User: The target is a DNA-binding FrmR family transcriptional regulator from Actinomycetota: MHGYTDNKDDHLRRLRRIEGQVRGLARMVENDEYCIDVLTQISAATRALQSVSLNLLDEHLKHCVSQAVAEGGTTADDKIAEASNAIARLVRS

The starting design is an 88-residue minibinder: SKEEQKEARDALRDYAKESAKALRKAVKAGKVNKQDLLDILIELVKFAKKYKEYRNDYPPTEEDREFNEDIRDIVQDQLDEVLKALNS

Where do they meet?

Advisor: The binder's second and third helices lie against a mostly helical site between target Arg47 and Ser93. It includes hydrophobic residues such as Leu61, Ile80, Ile87 and Val91, and charged ones such as Asp58, Asp77 and Arg92. Every structure and binding outcome here is computed, not measured.

User: What happens when the first step changes the binder by Asp14Lys and Leu79Ala?

Advisor: The pair is predicted to be tolerated, scoring level with the start, which is kept. Binder position 14, in the first helix, has no steady target contact either way. In the third helix, Leu79 rests against target Ser84, Ile87 and Ala88. Alanine reaches only Ser84, adding a hydrogen bond from its own backbone, so leucine's full bulk seems dispensable.

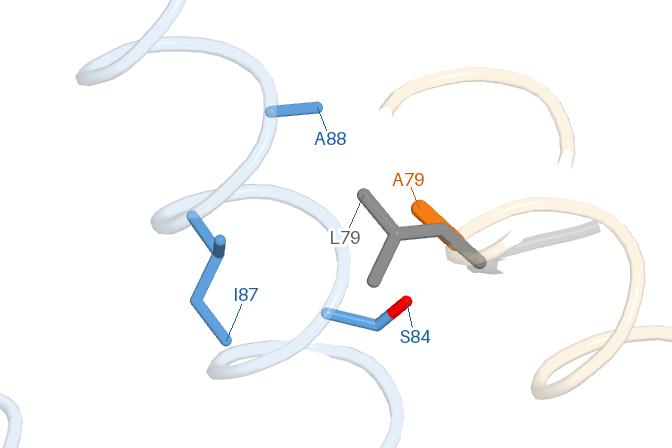
Leu79Ala beside target Ser84, Ile87 and Ala88, with the old side chain gray, the new one orange and target residues blue. Each close-up shows one of several predicted models, with close polar atoms joined by dashes; the text counts only contacts that most of the models share.

User: What about Ala48Ile and Glu53Ala?

Advisor: This variant scores above the start and becomes the best design so far. In the second helix, binder Ala48 only grazes target Leu54 and Val91, whereas the larger isoleucine sits against both. Position 53 makes no steady contact before or after. Filling a hydrophobic gap is the likely explanation, though the two mutations are not tested separately.

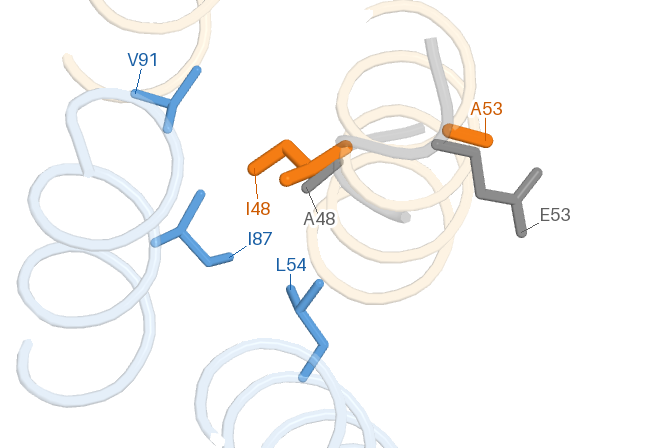
Ala48Ile and Glu53Ala, with target Leu54, Ile87 and Val91.

User: How do Lys34Phe, Leu41Val and Val45Thr fare on that design?

Advisor: They score far below it and are dropped. All three lie in the second helix. Binder Lys34 forms a salt bridge with target Asp77, Leu41 contacts target Leu61, Ile80 and Ile87, and Val45 meets target Leu57, Asp58 and Ile87. The variant has no reliable predicted placement. Losing a charge, shortening a leucine or putting a hydroxyl among hydrophobic groups could each contribute.

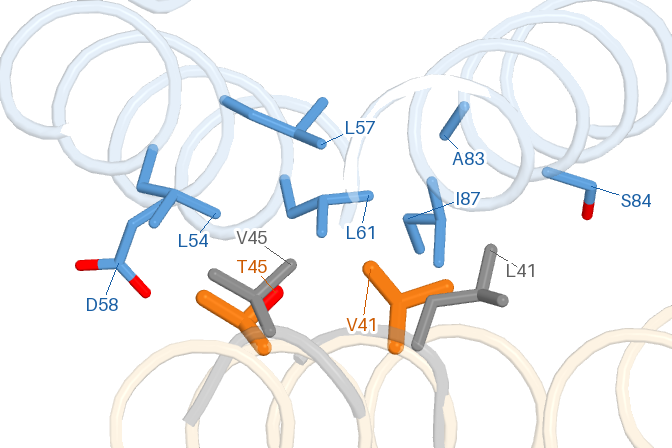
Leu41Val and Val45Thr laid onto the earlier design's pose, near target Leu57, Asp58, Leu61 and Ile87.

User: And Leu41His with Leu79Ser?

Advisor: These are predicted to be severely damaging and are not kept. Both binder leucines normally touch target Ile87, and with polar replacements the complex cannot be modelled with confidence. Since position 79 accepts alanine, histidine in the hydrophobic surroundings of position 41 is the stronger suspect, but serine may also cost something.

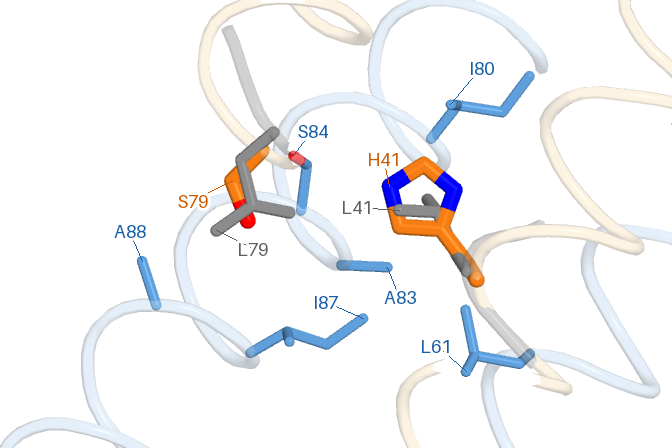
Leu41His and Leu79Ser, with target Leu61, Ile80, Ser84, Ile87 and Ala88.

User: What does Val75Ile do alone?

Advisor: It scores far below the best design so far and is discarded. Either side chain at this third-helix position contacts target Val91. Elsewhere, binder Lys52 loses its hydrogen bond to the backbone of target Leu90, and binder Arg72 no longer leans on target Arg92, while the second helix gains some contact. The extra carbon may crowd this end of the site, though the contacts do not fully explain so large a fall.

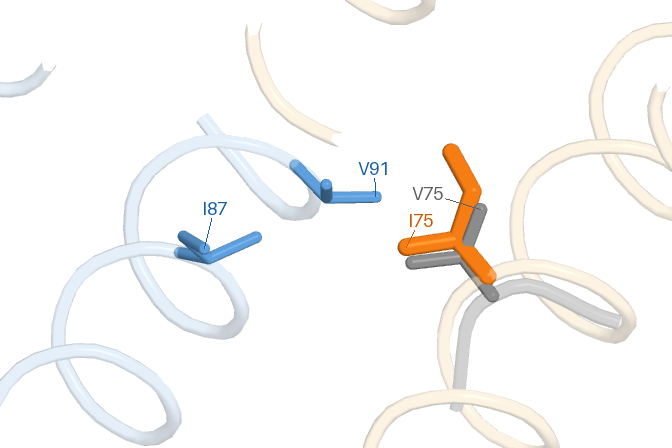
Val75Ile beside target Ile87 and Val91.

User: Suppose the step is Leu41Thr, Leu79Thr and Leu86Tyr.

Advisor: The predicted damage is heavy, so the best design so far stands. Besides the leucines at 41 and 79, this replaces binder Leu86, which lies against target Asp77 and Ile80 late in the third helix. No dependable binding arrangement emerges. Two smaller, more polar side chains and a bulky ring plausibly spoil the hydrophobic face, but their shares are unknown.

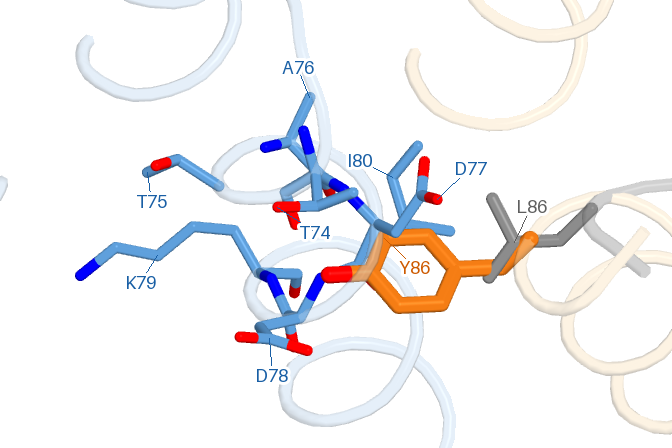
Leu86Tyr laid onto the earlier design's pose, near target Ala76, Asp77 and Ile80.

User: How about Gln35Met, Lys49Met and Leu86Asn?

Advisor: The set is predicted to be tolerated, without an advantage, and is not adopted. In the binder's second helix, Gln35 only brushes target Val65 and Val69, while methionine settles against both and Ala68. Met49 keeps the lysine's contact with target Leu54 but gives up its salt bridge to Asp58. Binder Asn86 still touches target Ile80 and hydrogen-bonds to the backbone of Asp77. Gains and losses may cancel.

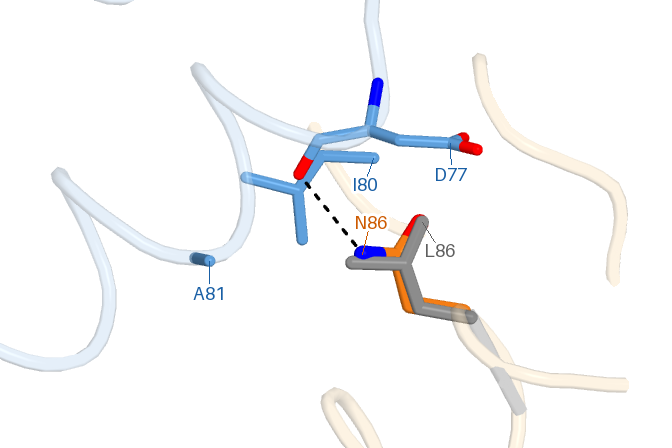
Leu86Asn with target Asp77, Ile80 and Ala81.

User: What if Leu86Asn comes with Lys34Leu and Ile42Trp?

Advisor: That combination scores far below the best design so far and is set aside. Binder Leu34 contacts target Ala68, Ala76 and Ile80, but loses the lysine's salt bridge to Asp77 and hydrogen bond to the Gly73 backbone. Binder Trp42 meets target Leu61 and Lys62, as isoleucine does, with much more bulk. Asn86 touches target Asp77 and Ile80, this time without a hydrogen bond. Because it also appears in a tolerated variant, the lost charge or the large ring seems the likelier cause.

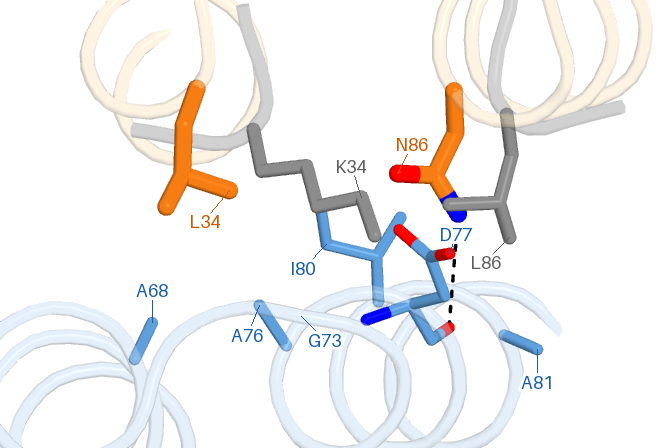
Lys34Leu and Leu86Asn, with target Ala68, Gly73, Ala76, Asp77 and Ile80.

User: What comes of Leu44Tyr and Lys52Asn?

Advisor: They are predicted to be highly damaging and go no further. In the second helix, binder Leu44 has only slight contact with target Ile87, while Lys52 hydrogen-bonds to the backbone of target Leu90 and Ser93. The variant's position on the target is left uncertain. Asparagine may be too short to reach those groups, or tyrosine too large for its space.

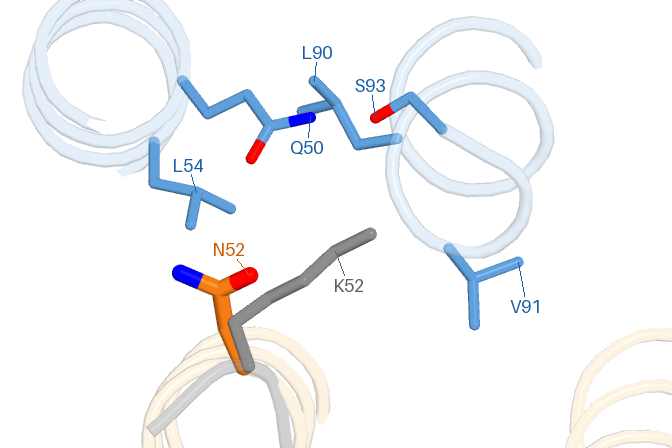
Lys52Asn laid onto the earlier design's pose, near target Leu90, Val91 and Ser93.

User: And Arg72Glu by itself?

Advisor: It is predicted to be advantageous and gives a new best design so far. In the third helix, binder Arg72 holds a positive charge close to target Arg92. Glutamate keeps the contact and forms a salt bridge, so replacing repulsion with attraction probably explains the gain. Binder Lys49 also picks up a hydrogen bond to target Asn55, and Lys52 one to the backbone of target Val91.

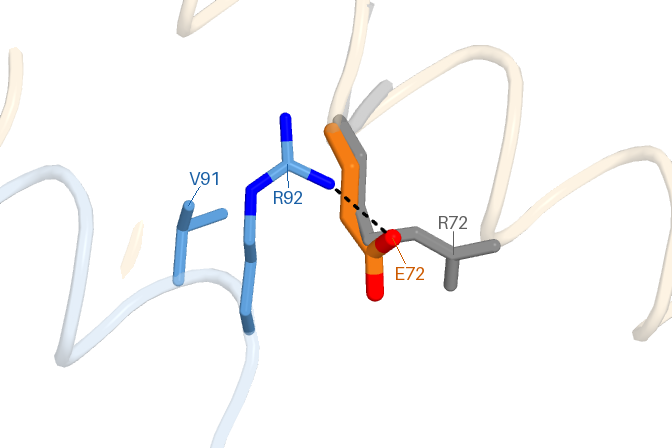
Arg72Glu beside target Val91 and Arg92.

User: With Glu72 in place, does Lys2Ala matter?

Advisor: It scores about the same and is not carried forward. Neither residue at this early first-helix position has a steady contact with the target.

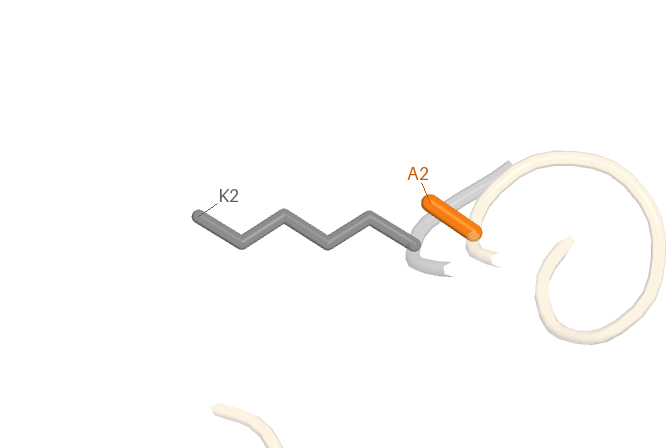
Lys2Ala, with no target residue close enough to draw.

User: What about Leu37Ile, Lys52Ile and Leu86Asp?

Advisor: This variant falls far below the best design so far, which is retained. Binder position 37, in the second helix, touches target Ile80 either way. Ile52 cannot make the lysine's hydrogen bonds to the backbone of target Leu90, Val91 and Ser93, and only skims target Gln50 and Leu54. Binder Asp86 keeps contact with target Ile80 but brings a negative charge near Asp77. Both the missing bonds and the repulsion are plausible causes.

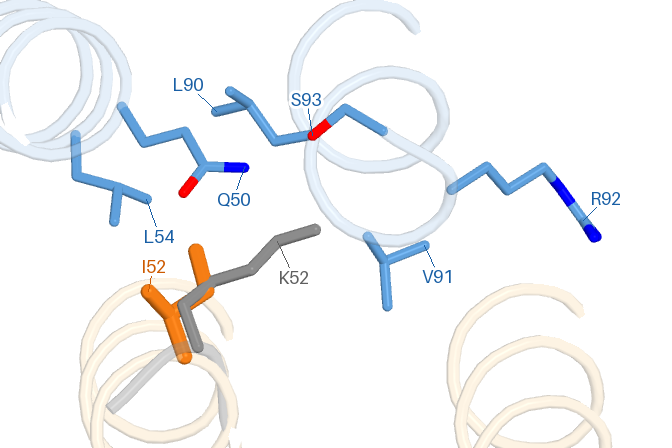
Lys52Ile with target Gln50, Leu54, Leu90, Val91 and Ser93.

User: How does Asp39Met compare?

Advisor: It is predicted to be tolerated, and the best design so far stays as it is. In the second helix, binder Asp39 hardly reaches target Val65, while methionine lies against it. Extra hydrophobic contact at this edge apparently adds little.

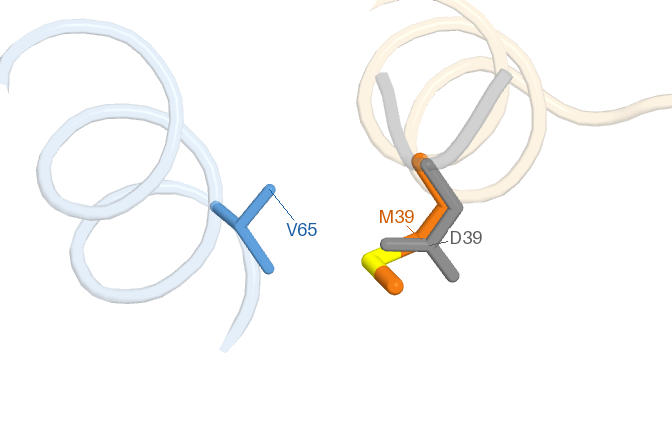
Asp39Met beside target Val65.

User: What happens with Asn33Thr, Ile40Ala and Glu66Lys?

Advisor: Together they score above the best design so far and replace it. These binder positions lie in a loop, the second helix and the third helix, respectively, and none contacts the target steadily before or after. Binder Lys34 gains contact with target Val69, and binder Leu83 with target Ser84. The effect may be indirect, through the binder's own fold, but the contacts do not establish a cause.

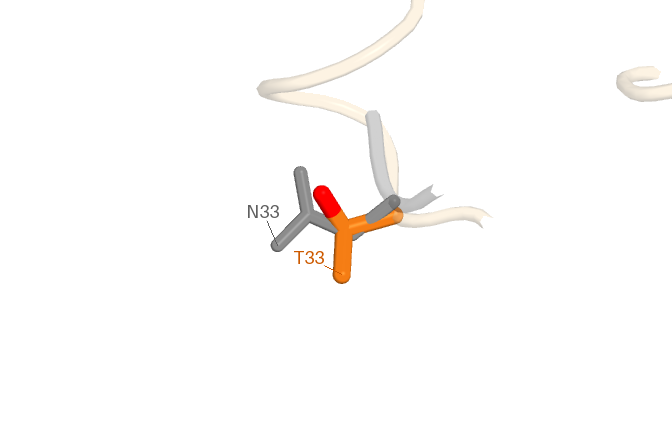
Asn33Thr, with no target residue near enough to show.

User: And Ala20Lys with Pro59Glu on that design?

Advisor: The pair scores level with it and is left out. Binder positions 20, in the first helix, and 59, in a loop, have no steady target contact in either form. Elsewhere, binder Asp73 gains a salt bridge to target Arg92 and binder Arg55 gains hydrogen bonds to the target's backbone, while binder Leu37 and Leu41 lose touch with target Ile80. These shifts may offset each other.

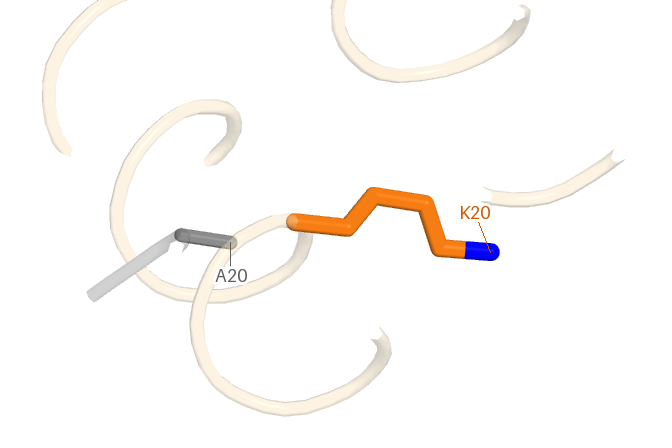
Ala20Lys, with no target residue within drawing range.

User: What if Ala20Lys is paired with Asp10Lys?

Advisor: That is predicted to be damaging, so it is not kept. Neither first-helix position contacts the target steadily before or after, and the one new contact, binder Leu44 with target Ile87, does not explain the decline. Added positive charge may unsettle the helix, but that is a guess.

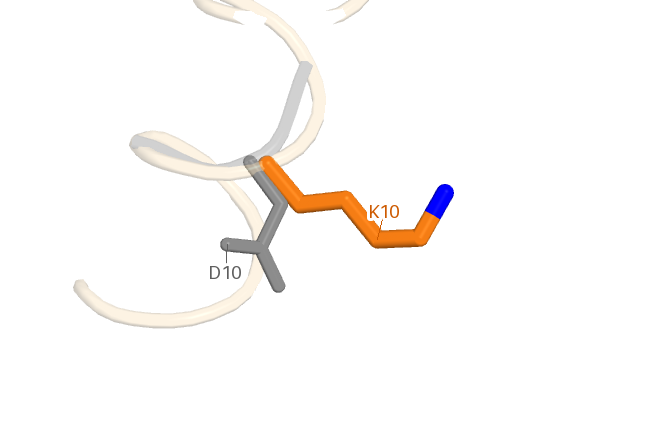
Asp10Lys, with no target residue close enough to draw.

User: What about Ser1Gly and Lys2Ala?

Advisor: They are predicted to be tolerated, with no gain, and are not adopted. This tip of the binder makes no steady target contact with either pair of residues.

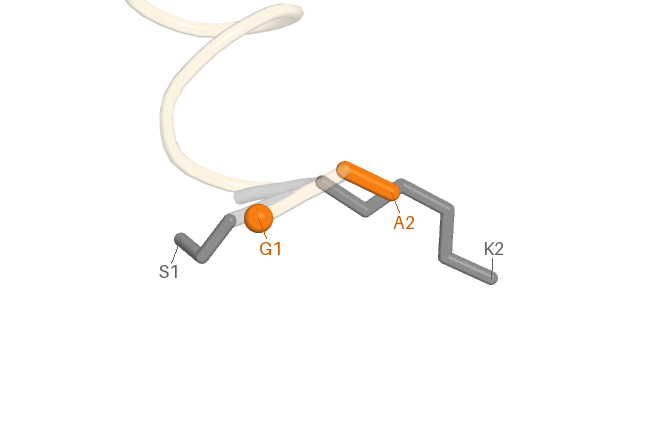
Ser1Gly and Lys2Ala, with no target residue near enough to show.

User: Which design comes out best overall?

Advisor: The one carrying Asn33Thr, Ile40Ala, Ala48Ile, Glu53Ala, Glu66Lys and Arg72Glu. It scores far above the start, and its interface is predicted with confidence: SKEEQKEARDALRDYAKESAKALRKAVKAGKVTKQDLLDALIELVKFIKKYKAYRNDYPPTEEDRKFNEDIEDIVQDQLDEVLKALNS

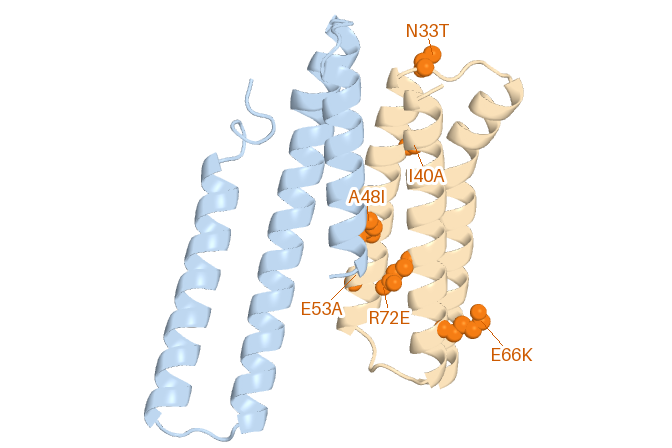
The whole final complex, with the target pale blue, the binder pale orange and side chains that differ from the start as orange spheres.

User: What does this target want from a binder?

Advisor: The predictions favor a closely fitted hydrophobic face. Binder Leu37, Leu38, Leu41, Ile42 and Val45 cover the patch around target Leu61, Ile80 and Ile87, while Leu79, Leu83 and Leu86 line the target helix from Asp77 to Ala88. Every variant replacing Leu41 scores far lower, though always alongside other mutations. Near target Val91, the favored binder residues are isoleucine at 48 and valine at 75, where even isoleucine is strongly disfavored.

Around that face, the predictions favor binder Lys34 opposite target Asp77, and Lys52 reaching the backbone at the target's C-terminus. They also favor glutamate at binder position 72 beside target Arg92, although the final model shows contact there without the salt bridge. Binder positions 35, 39, 49, 79 and 86 allow some variation.

The predictions argue against like charges facing target Arg92 or Asp77, smaller or polar residues at binder position 41, and extra bulk where the fit already appears snug.